Student: The target is arsenate reductase from Bacteroidota: MEHKKKIEMELKFIYNSNQLKEREALAYIKSLDKHVINELDVHKMNITESQLADLARKLDVEVAGLLDEEKEYYQDNLKGKDLSENDILGIIASHPEVLKTPIVSSHESATFVGSSYDFNNIDLEFSSNKGELSNPDEKDN

The starting binder is a nanobody, numbered sequentially along its chain: QLQLVESGGGLVQAGGSMRLSCAASRNIRLFQFGWHRQAPGKQRELVAKIGYRRTSYADSVKGRFTISRDNTKNTVYLQMNSLKVEDTAVYYCAARSVSTGRFYWGQGTQVTVSS

Folding the sequences together gives this model.
């Protein structure tokens, strides 16, 4: 078996272990045996406001883009409110279940991951100026 | 649902400039955008992308093309300068929802660069 010649990266996998799909996603990325995977389970570990701010920067989204709008906490407490970035960071740190997960992060960038297509394109997302807008052939629906 | 409508394409002489627009049907603050192109007989390629603050470009267009967004007008732009015959293609606007991960595509606009 030949060694792969691709650059091995240290990636952080940020997820919620209460979610079966996210546990399965973690198992899948580890099975690829391409990169060093450092886990951050927001169910078990504190995530700080500064870590969240850094994550928004790496994802290149507004802080509001960290929120999972489908979560009950969001629908009950956050929907329709005019919240500052600092408010949102504090809310996620106190209620990490409202963070949109999973996220794969490197030193300089990050991406949300929702399918095996996203995992297969991680190298494209982090290693070149080729786009985070991967999957040009897939249409909406 | 998000609808994207490209405009601004047409015929231009080599060395000229052109600006493409991508009008979105709703607020775009939680969307990431890219411009893709497909030349005859070639695969579609990403030429530029823009997130909340960052942009990136394919090597073939760096220094000549500029992507930008105006969230108040729900519009994304591609300014194309120093156009070459090789830039002839159908240009597509694409968006990815930060919230859902879904992709949305416009119908495309033809850019033809004549020598």
């Amino acid at each position: 078996m030949e060694h792969k010649k691709k650059i091995e990266m240290e990636l952080k996998f940020i997820y919620n272990s209460n979610q079966l799909k996210e546990r399965e996603a973690l198992a899948y990325i580890k099975s690829l045996d391409k990169h060093v995977i450092n886990e951050l389970d927001v169910h078990k570990m504190n995530i700080t406001e500064s870590q969240l701010a850094d994550l928004a920067r790496k994802l290149d989204v507004e802080v509001a883009g960290l929120l999972d709008e489908e979560k009950e906490y969001y629908q009950d407490n956050l929907k329709g409110k005019d919240l500052s970035e600092n408010d949102i960071l504090g809310i996620i740190a106190s209620h990490p279940e409202v963070l949109k997960t999973p996220i794969v992060s490197s030193h300089e960038s990050a991406t949300f991951v929702g399918s095996s297509y996203d995992f297969n394109n991680i190298d494209l997302e982090f290693s070149s100026n080729k786009g985070e807008l991967s999957n040009p052939d897939e249409k909406d629906n | 649902q998000l609808q994207l409508v490209e405009s601004g394409g047409g015929l231009v002489q080599a060395g000229g400039s052109m600006r493409l627009s991508c009008a979105a049907s709703r607020n775009i603050r939680l969307f990431q955008f890219g411009w893709h192109r497909q030349a005859p007989g070639k695969q579609r390629e990403l030429v530029a992308k823009i997130g909340y603050r960052r942009t990136s470009y394919a090597d073939s267009v760096k220094g000549r093309f500029t992507i930008s967004r105006d969230n108040t007008k729900n519009t994304v732009y591609l300014q194309m300068n120093s156009l070459k015959v090789e830039d002839t293609a159908v240009y597509y606007c694409a968006a990815r929802s930060v919230s859902t991960g879904r992709f949305y595509w416009g119908q495309g606009t033809q850019v033809t660069v004549s020598s």

Tutor: The structures and binding changes here are all computed predictions, not measurements.

Student: The first mutant takes the binder's Gly34 to Arg, in CDR1, where glycine makes no lasting target contact. Is predicted binding better, or not?

Tutor: Not better; about the same, so the starting design remains the baseline. Arg34 forms a salt bridge with target Glu125 and the binder shifts, but the added charge pair brings no evident benefit.

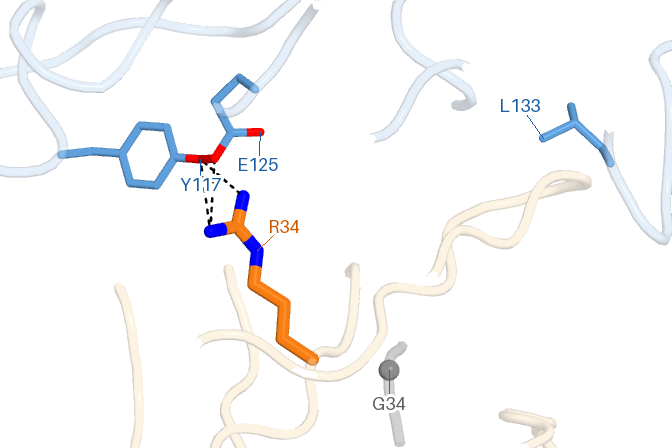
Gly34 to Arg, with the old residue gray, the new one orange, and target Tyr117, Glu125 and Leu133 blue. Each close-up shows one of several predicted models, with close polar atoms joined by dashes; the text counts only contacts that most of the models share.

Student: In CDR3, Val98 rests against target Val61 and Gly65. Is binding gained or reduced with Val98 to Gln?

Tutor: Reduced, by prediction, so valine stays. Glutamine still meets target Val61 but loses Gly65. Its longer, polar side chain probably suits this nonpolar spot less well.

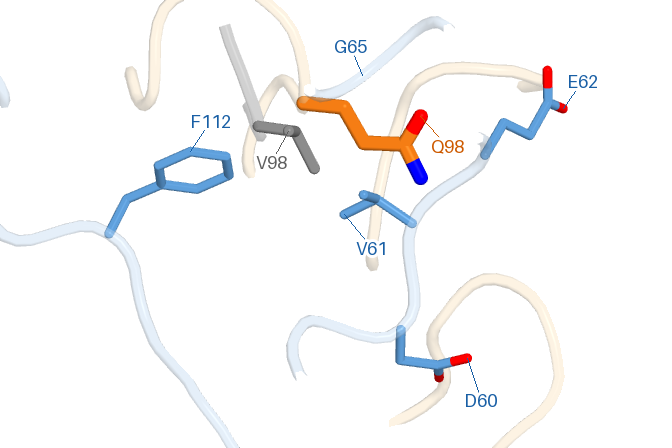
Val98 to Gln, with target Val61, Gly65 and Phe112.

Student: Arg54, in CDR2, hydrogen-bonds to the backbone of target Arg57 and Lys58, despite Arg57's like charge. It also lies against target Asp60, bonding to it through its own backbone. In CDR3, Ser99's backbone bonds to target Lys100. Do Arg54 to Gly and Ser99 to Asn together give the target a stronger partner?

Tutor: No, a far weaker one is predicted, and neither edit is kept. The binder has no reliable placement, so there are no new contacts to interpret, and this mutant alone cannot separate the edits.

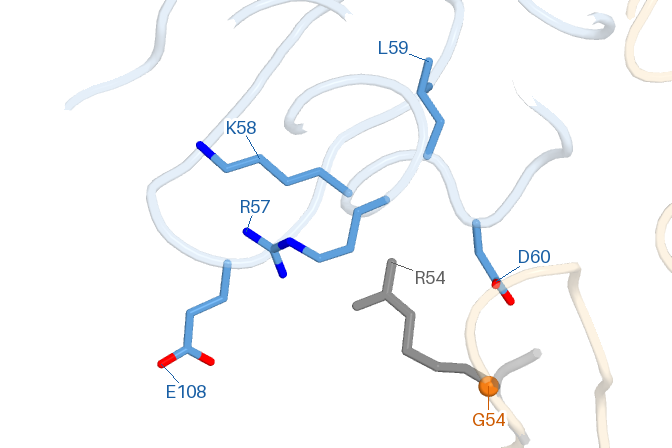
Arg54 to Gly from the double mutant, laid onto the baseline's pose beside target Arg57, Lys58 and Asp60.

Student: Is the interaction likely to be reinforced by Arg54 to Gly alone, beside those same target residues?

Tutor: No, likely severely undermined, again with no reliable placement, so arginine stays. This edit suffices for a large predicted loss. Glycine removes the side-chain contacts and may also loosen the backbone that holds target Asp60.

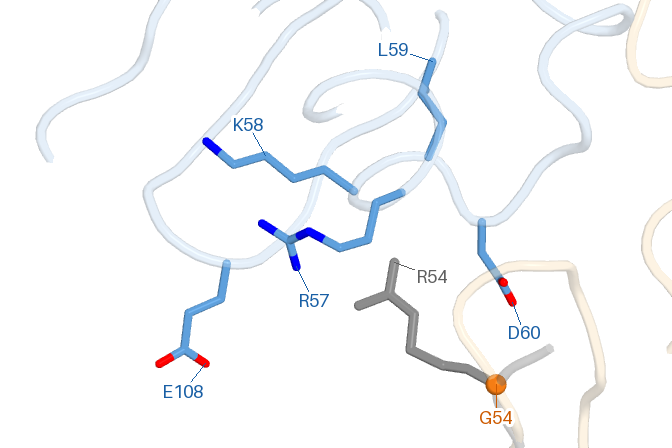
Arg54 to Gly alone, laid onto the baseline's pose beside target Arg57, Lys58 and Asp60.

Student: Tyr104, in CDR3, has no consistent target contact. With Tyr104 to His, does the binder hold on any differently?

Tutor: Not really; the predicted hold is similar, and the baseline stands. Histidine finds no partner either. As the binder shifts, its Leu46 meets target Glu132 and its Arg102 pairs with target Asp140, while its Val98 leaves target Gly65, with no clear net effect.

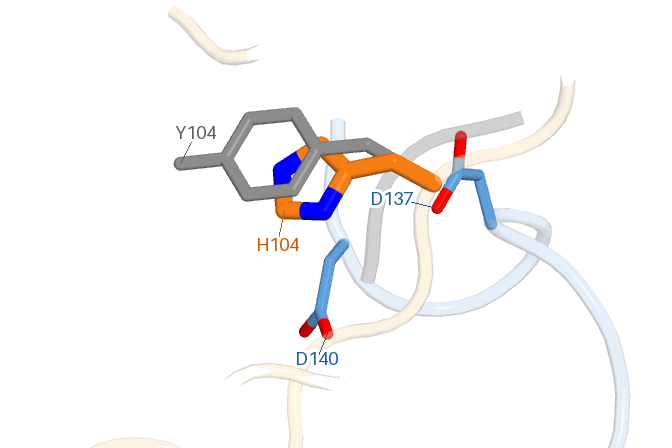
Tyr104 to His, with target Asp137 and Asp140.

Student: Gln32, in CDR1, hydrogen-bonds to the backbone of target Leu59. Is Gln32 to His an upgrade or a downgrade?

Tutor: A predicted upgrade, and it becomes the baseline. Histidine keeps that bond, adds one to the backbone of target Asp60, and rests against that residue. The binder shifts and its Val98 loses target Gly65, but a ring that both packs and hydrogen-bonds plausibly outweighs that.

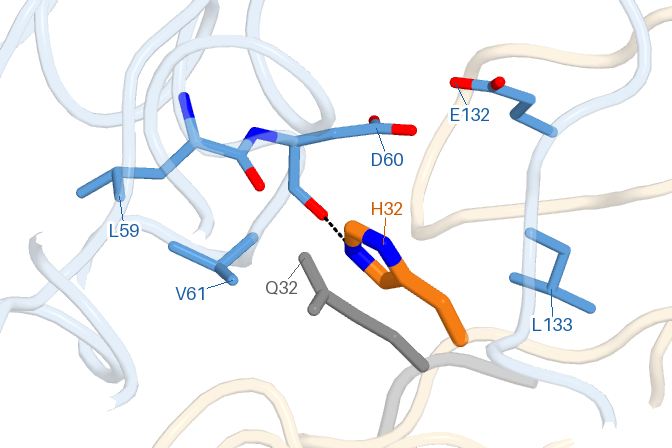
Gln32 to His, with target Leu59, Asp60 and Val61.

Student: The binder's Val98 now sits against target Val61 and Phe112. Is binding better after Val98 to Ile, or not?

Tutor: It's predicted to be worse, so valine stays. Isoleucine loses both contacts, although its backbone bonds to target Thr111 and the binder's Phe103 reaches target Pro136. Since isoleucine is also nonpolar, the likely problem is its extra bulk.

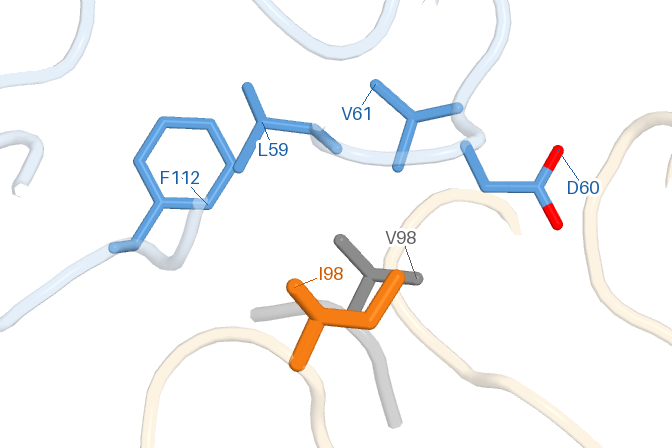
Val98 to Ile, with target Val61 and Phe112.

Student: In this baseline, the binder's Ser99 only grazes target Lys100 and Phe112. Is binding gained or reduced with Ser99 to Arg?

Tutor: Gained, by prediction, and Arg99 joins His32 in the baseline. It lies along target Lys100 and Phe112 and hydrogen-bonds to the backbone of target Gly65 and Leu67. Its long stem probably supplies packing that serine cannot, while its tip reaches backbone oxygens.

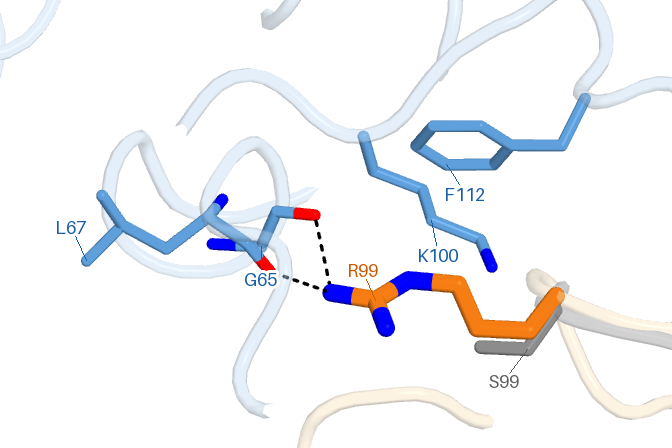
Ser99 to Arg, with target Gly65, Leu67, Lys100 and Phe112.

Student: Arg96, in CDR3, forms a salt bridge with target Glu125. Does Arg96 to His give the target a stronger partner than the baseline?

Tutor: No, a much weaker one in the prediction, so arginine stays. Histidine hydrogen-bonds to target Glu125, but the salt bridge is gone. Shorter and mostly neutral, it probably cannot replace arginine's reach and charge.

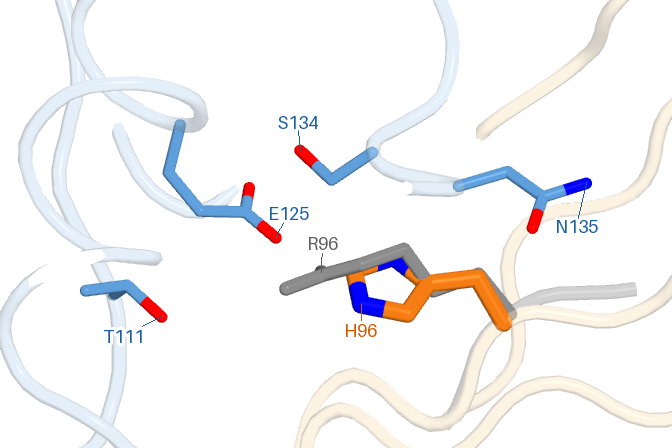
Arg96 to His, with target Thr111 and Glu125.

Student: In CDR2, Tyr52 covers target Asp60, Val61 and Glu62, with its backbone bonded to Asp60. Arg54 also holds target Asp60 and now bonds to the backbone of target Arg57 and Glu108. Are Tyr52 to Trp and Arg54 to Lys together likely to reinforce the interaction?

Tutor: Yes, it is predicted to be reinforced, and both edits enter the baseline. Trp52 keeps tyrosine's contacts, and Lys54 keeps arginine's except for target Glu108. The broader ring may cover the surface better, but the contacts don't explain the gain, and neither edit can take the credit alone.

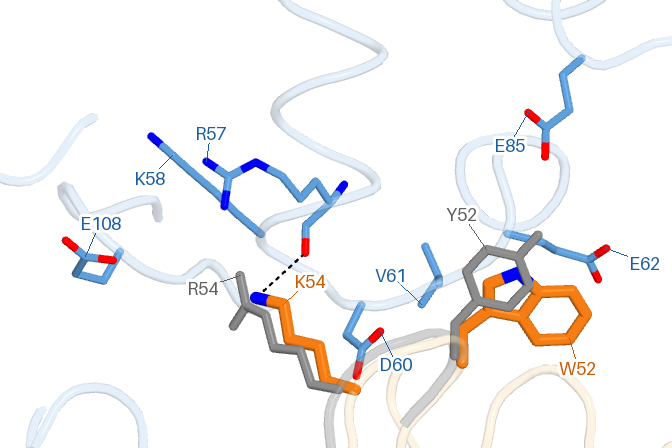
Tyr52 to Trp and Arg54 to Lys, with target Arg57, Asp60, Val61, Glu62 and Glu108.

Student: The binder's Arg96 still pairs with target Glu125. If we swap in Arg96 to Tyr, does the binder hold on any differently?

Tutor: Yes, it is expected to lose some hold, so the edit is dropped. Tyrosine only brushes target Thr111, Asn121 and Glu125. Like histidine, it gives up the salt bridge, suggesting that positive charge matters here.

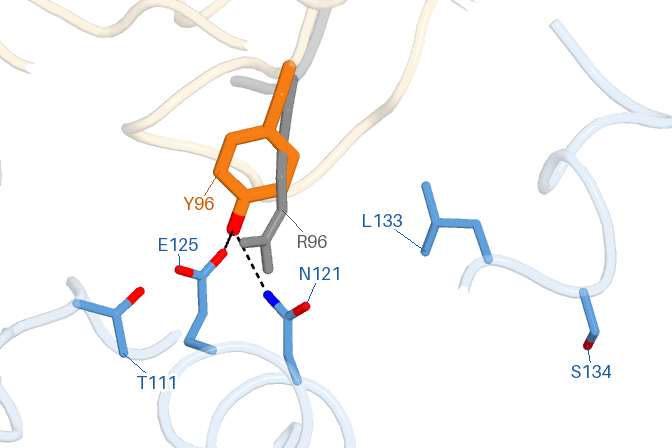
Arg96 to Tyr, with target Thr111, Asn121 and Glu125.

Student: The binder's Val98 remains against target Val61 and Phe112. Is Val98 to Tyr an upgrade or a downgrade?

Tutor: A large predicted downgrade, and the baseline stands. Tyrosine keeps both contacts and adds target Gly65, so contacts alone don't explain it. Glutamine, isoleucine and tyrosine are all larger than valine, and may each push the binder out of its best fit.

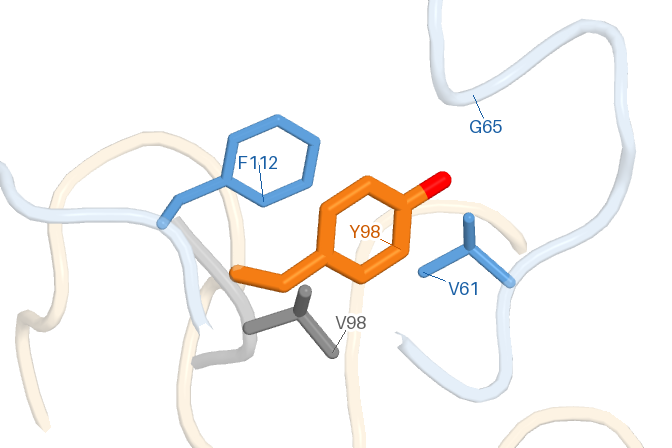
Val98 to Tyr, with target Val61, Gly65 and Phe112.

Student: Ser56, in CDR2, has no regular partner on the target. Is binding better after Ser56 to Leu, or not?

Tutor: Not better; predicted binding is about the same, so serine stays. Leucine just skims target Asn129, probably burying too little nonpolar surface to matter.

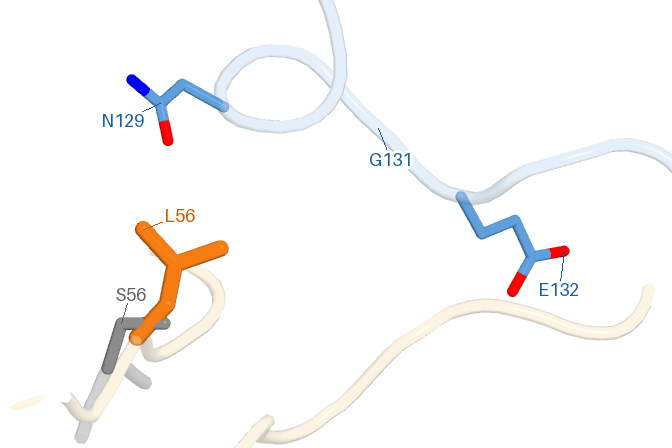
Ser56 to Leu, with target Asn129, Gly131 and Glu132.

Student: The binder's His32 leans on target Asp60 and bonds to its backbone. Is binding gained or reduced with His32 to Leu?

Tutor: Sharply reduced, by prediction, so histidine stays. Leucine's side chain cannot hydrogen-bond and scarcely reaches target Asp60. The binder's Arg99 also loses its bond to target Gly65 and its packing against target Lys100 and Phe112, suggesting that His32 helps seat CDR3 as well.

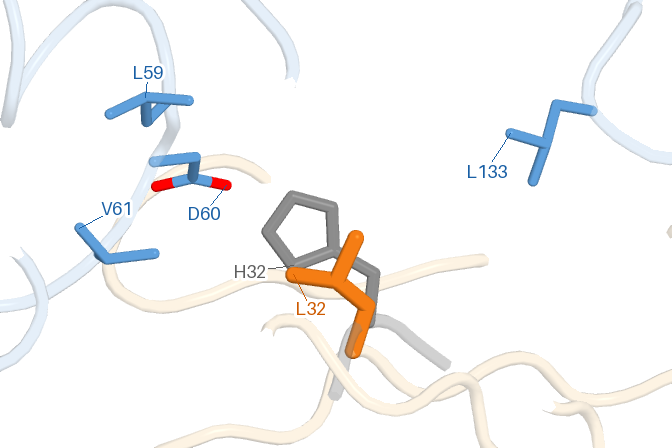
His32 to Leu, with target Leu59, Asp60 and Val61.

Student: Phe103, in CDR3, makes no persistent target contact in the baseline. Does Phe103 to Gln give the target a stronger partner?

Tutor: No, a roughly equivalent one is predicted, and phenylalanine stays. Glutamine doesn't engage the target either, which may be why trading a ring for an amide matters so little.

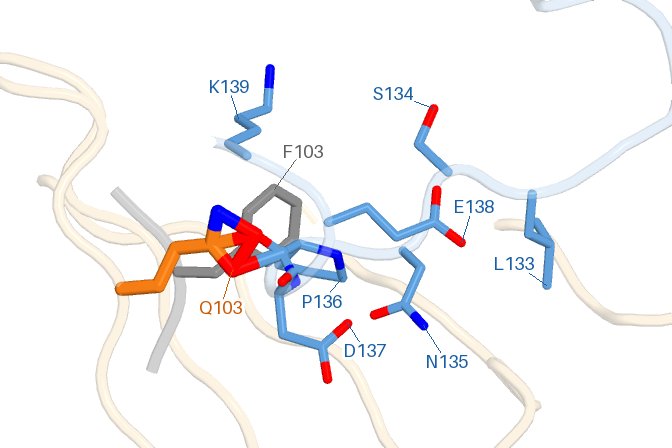
Phe103 to Gln, with target Leu133 through Lys139.

Student: Gly101, also in CDR3, likewise lacks a stable contact. Is the interaction likely to be reinforced by Gly101 to His?

Tutor: Yes, reinforced in the prediction, and the edit is kept. Histidine hydrogen-bonds to target Thr111 and Asp118 and to the backbone of target Phe112, while the binder's Arg29 settles against target Glu62. A ring that can donate and accept hydrogen bonds probably suits this polar patch, which glycine leaves unused.

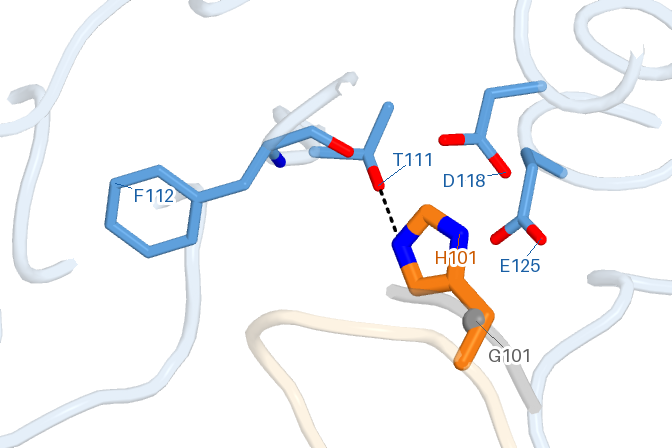
Gly101 to His, with target Thr111, Phe112 and Asp118.

Student: Which design is best overall?

Tutor: The one carrying Gln32 to His, Tyr52 to Trp, Arg54 to Lys, Ser99 to Arg and Gly101 to His. It is predicted to bind far better than the start, with a confidently modelled interface. Its sequence is: QLQLVESGGGLVQAGGSMRLSCAASRNIRLFHFGWHRQAPGKQRELVAKIGWRKTSYADSVKGRFTISRDNTKNTVYLQMNSLKVEDTAVYYCAARSVRTHRFYWGQGTQVTVSS

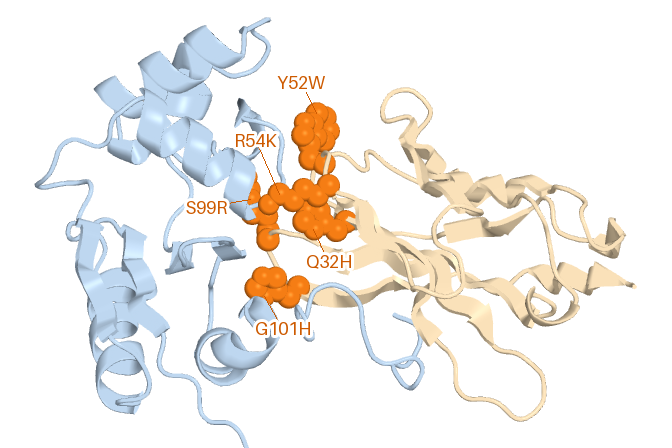
The final complex, with the target pale blue, the binder pale orange, and side chains that differ from the start as orange spheres.

Student: What does this target want from a binder?

Tutor: The predictions favor a grip centered on target Asp60, held by the binder's backbone at positions 52 to 54 and by His32, whose ring both packs and hydrogen-bonds. They favor an aromatic residue at 52 with a long, positive one at 54, tryptophan and lysine being the best pair tried. Nearby, the binder's Arg29 forms a salt bridge with target Glu62, though no mutant tests it.

In CDR3, they favor a positive arginine at 96 for target Glu125 and a compact valine at 98 for target Val61 and Phe112. A long arginine at 99 reaches the target's backbone, and histidine at 101 bonds to target Thr111 and Asp118.

They disfavor glycine at binder position 54, leucine at 32, losing the charge at 96 and adding bulk at 98. The edits tried at 34, 56, 103 and 104 make little predicted difference, even where new contacts appear.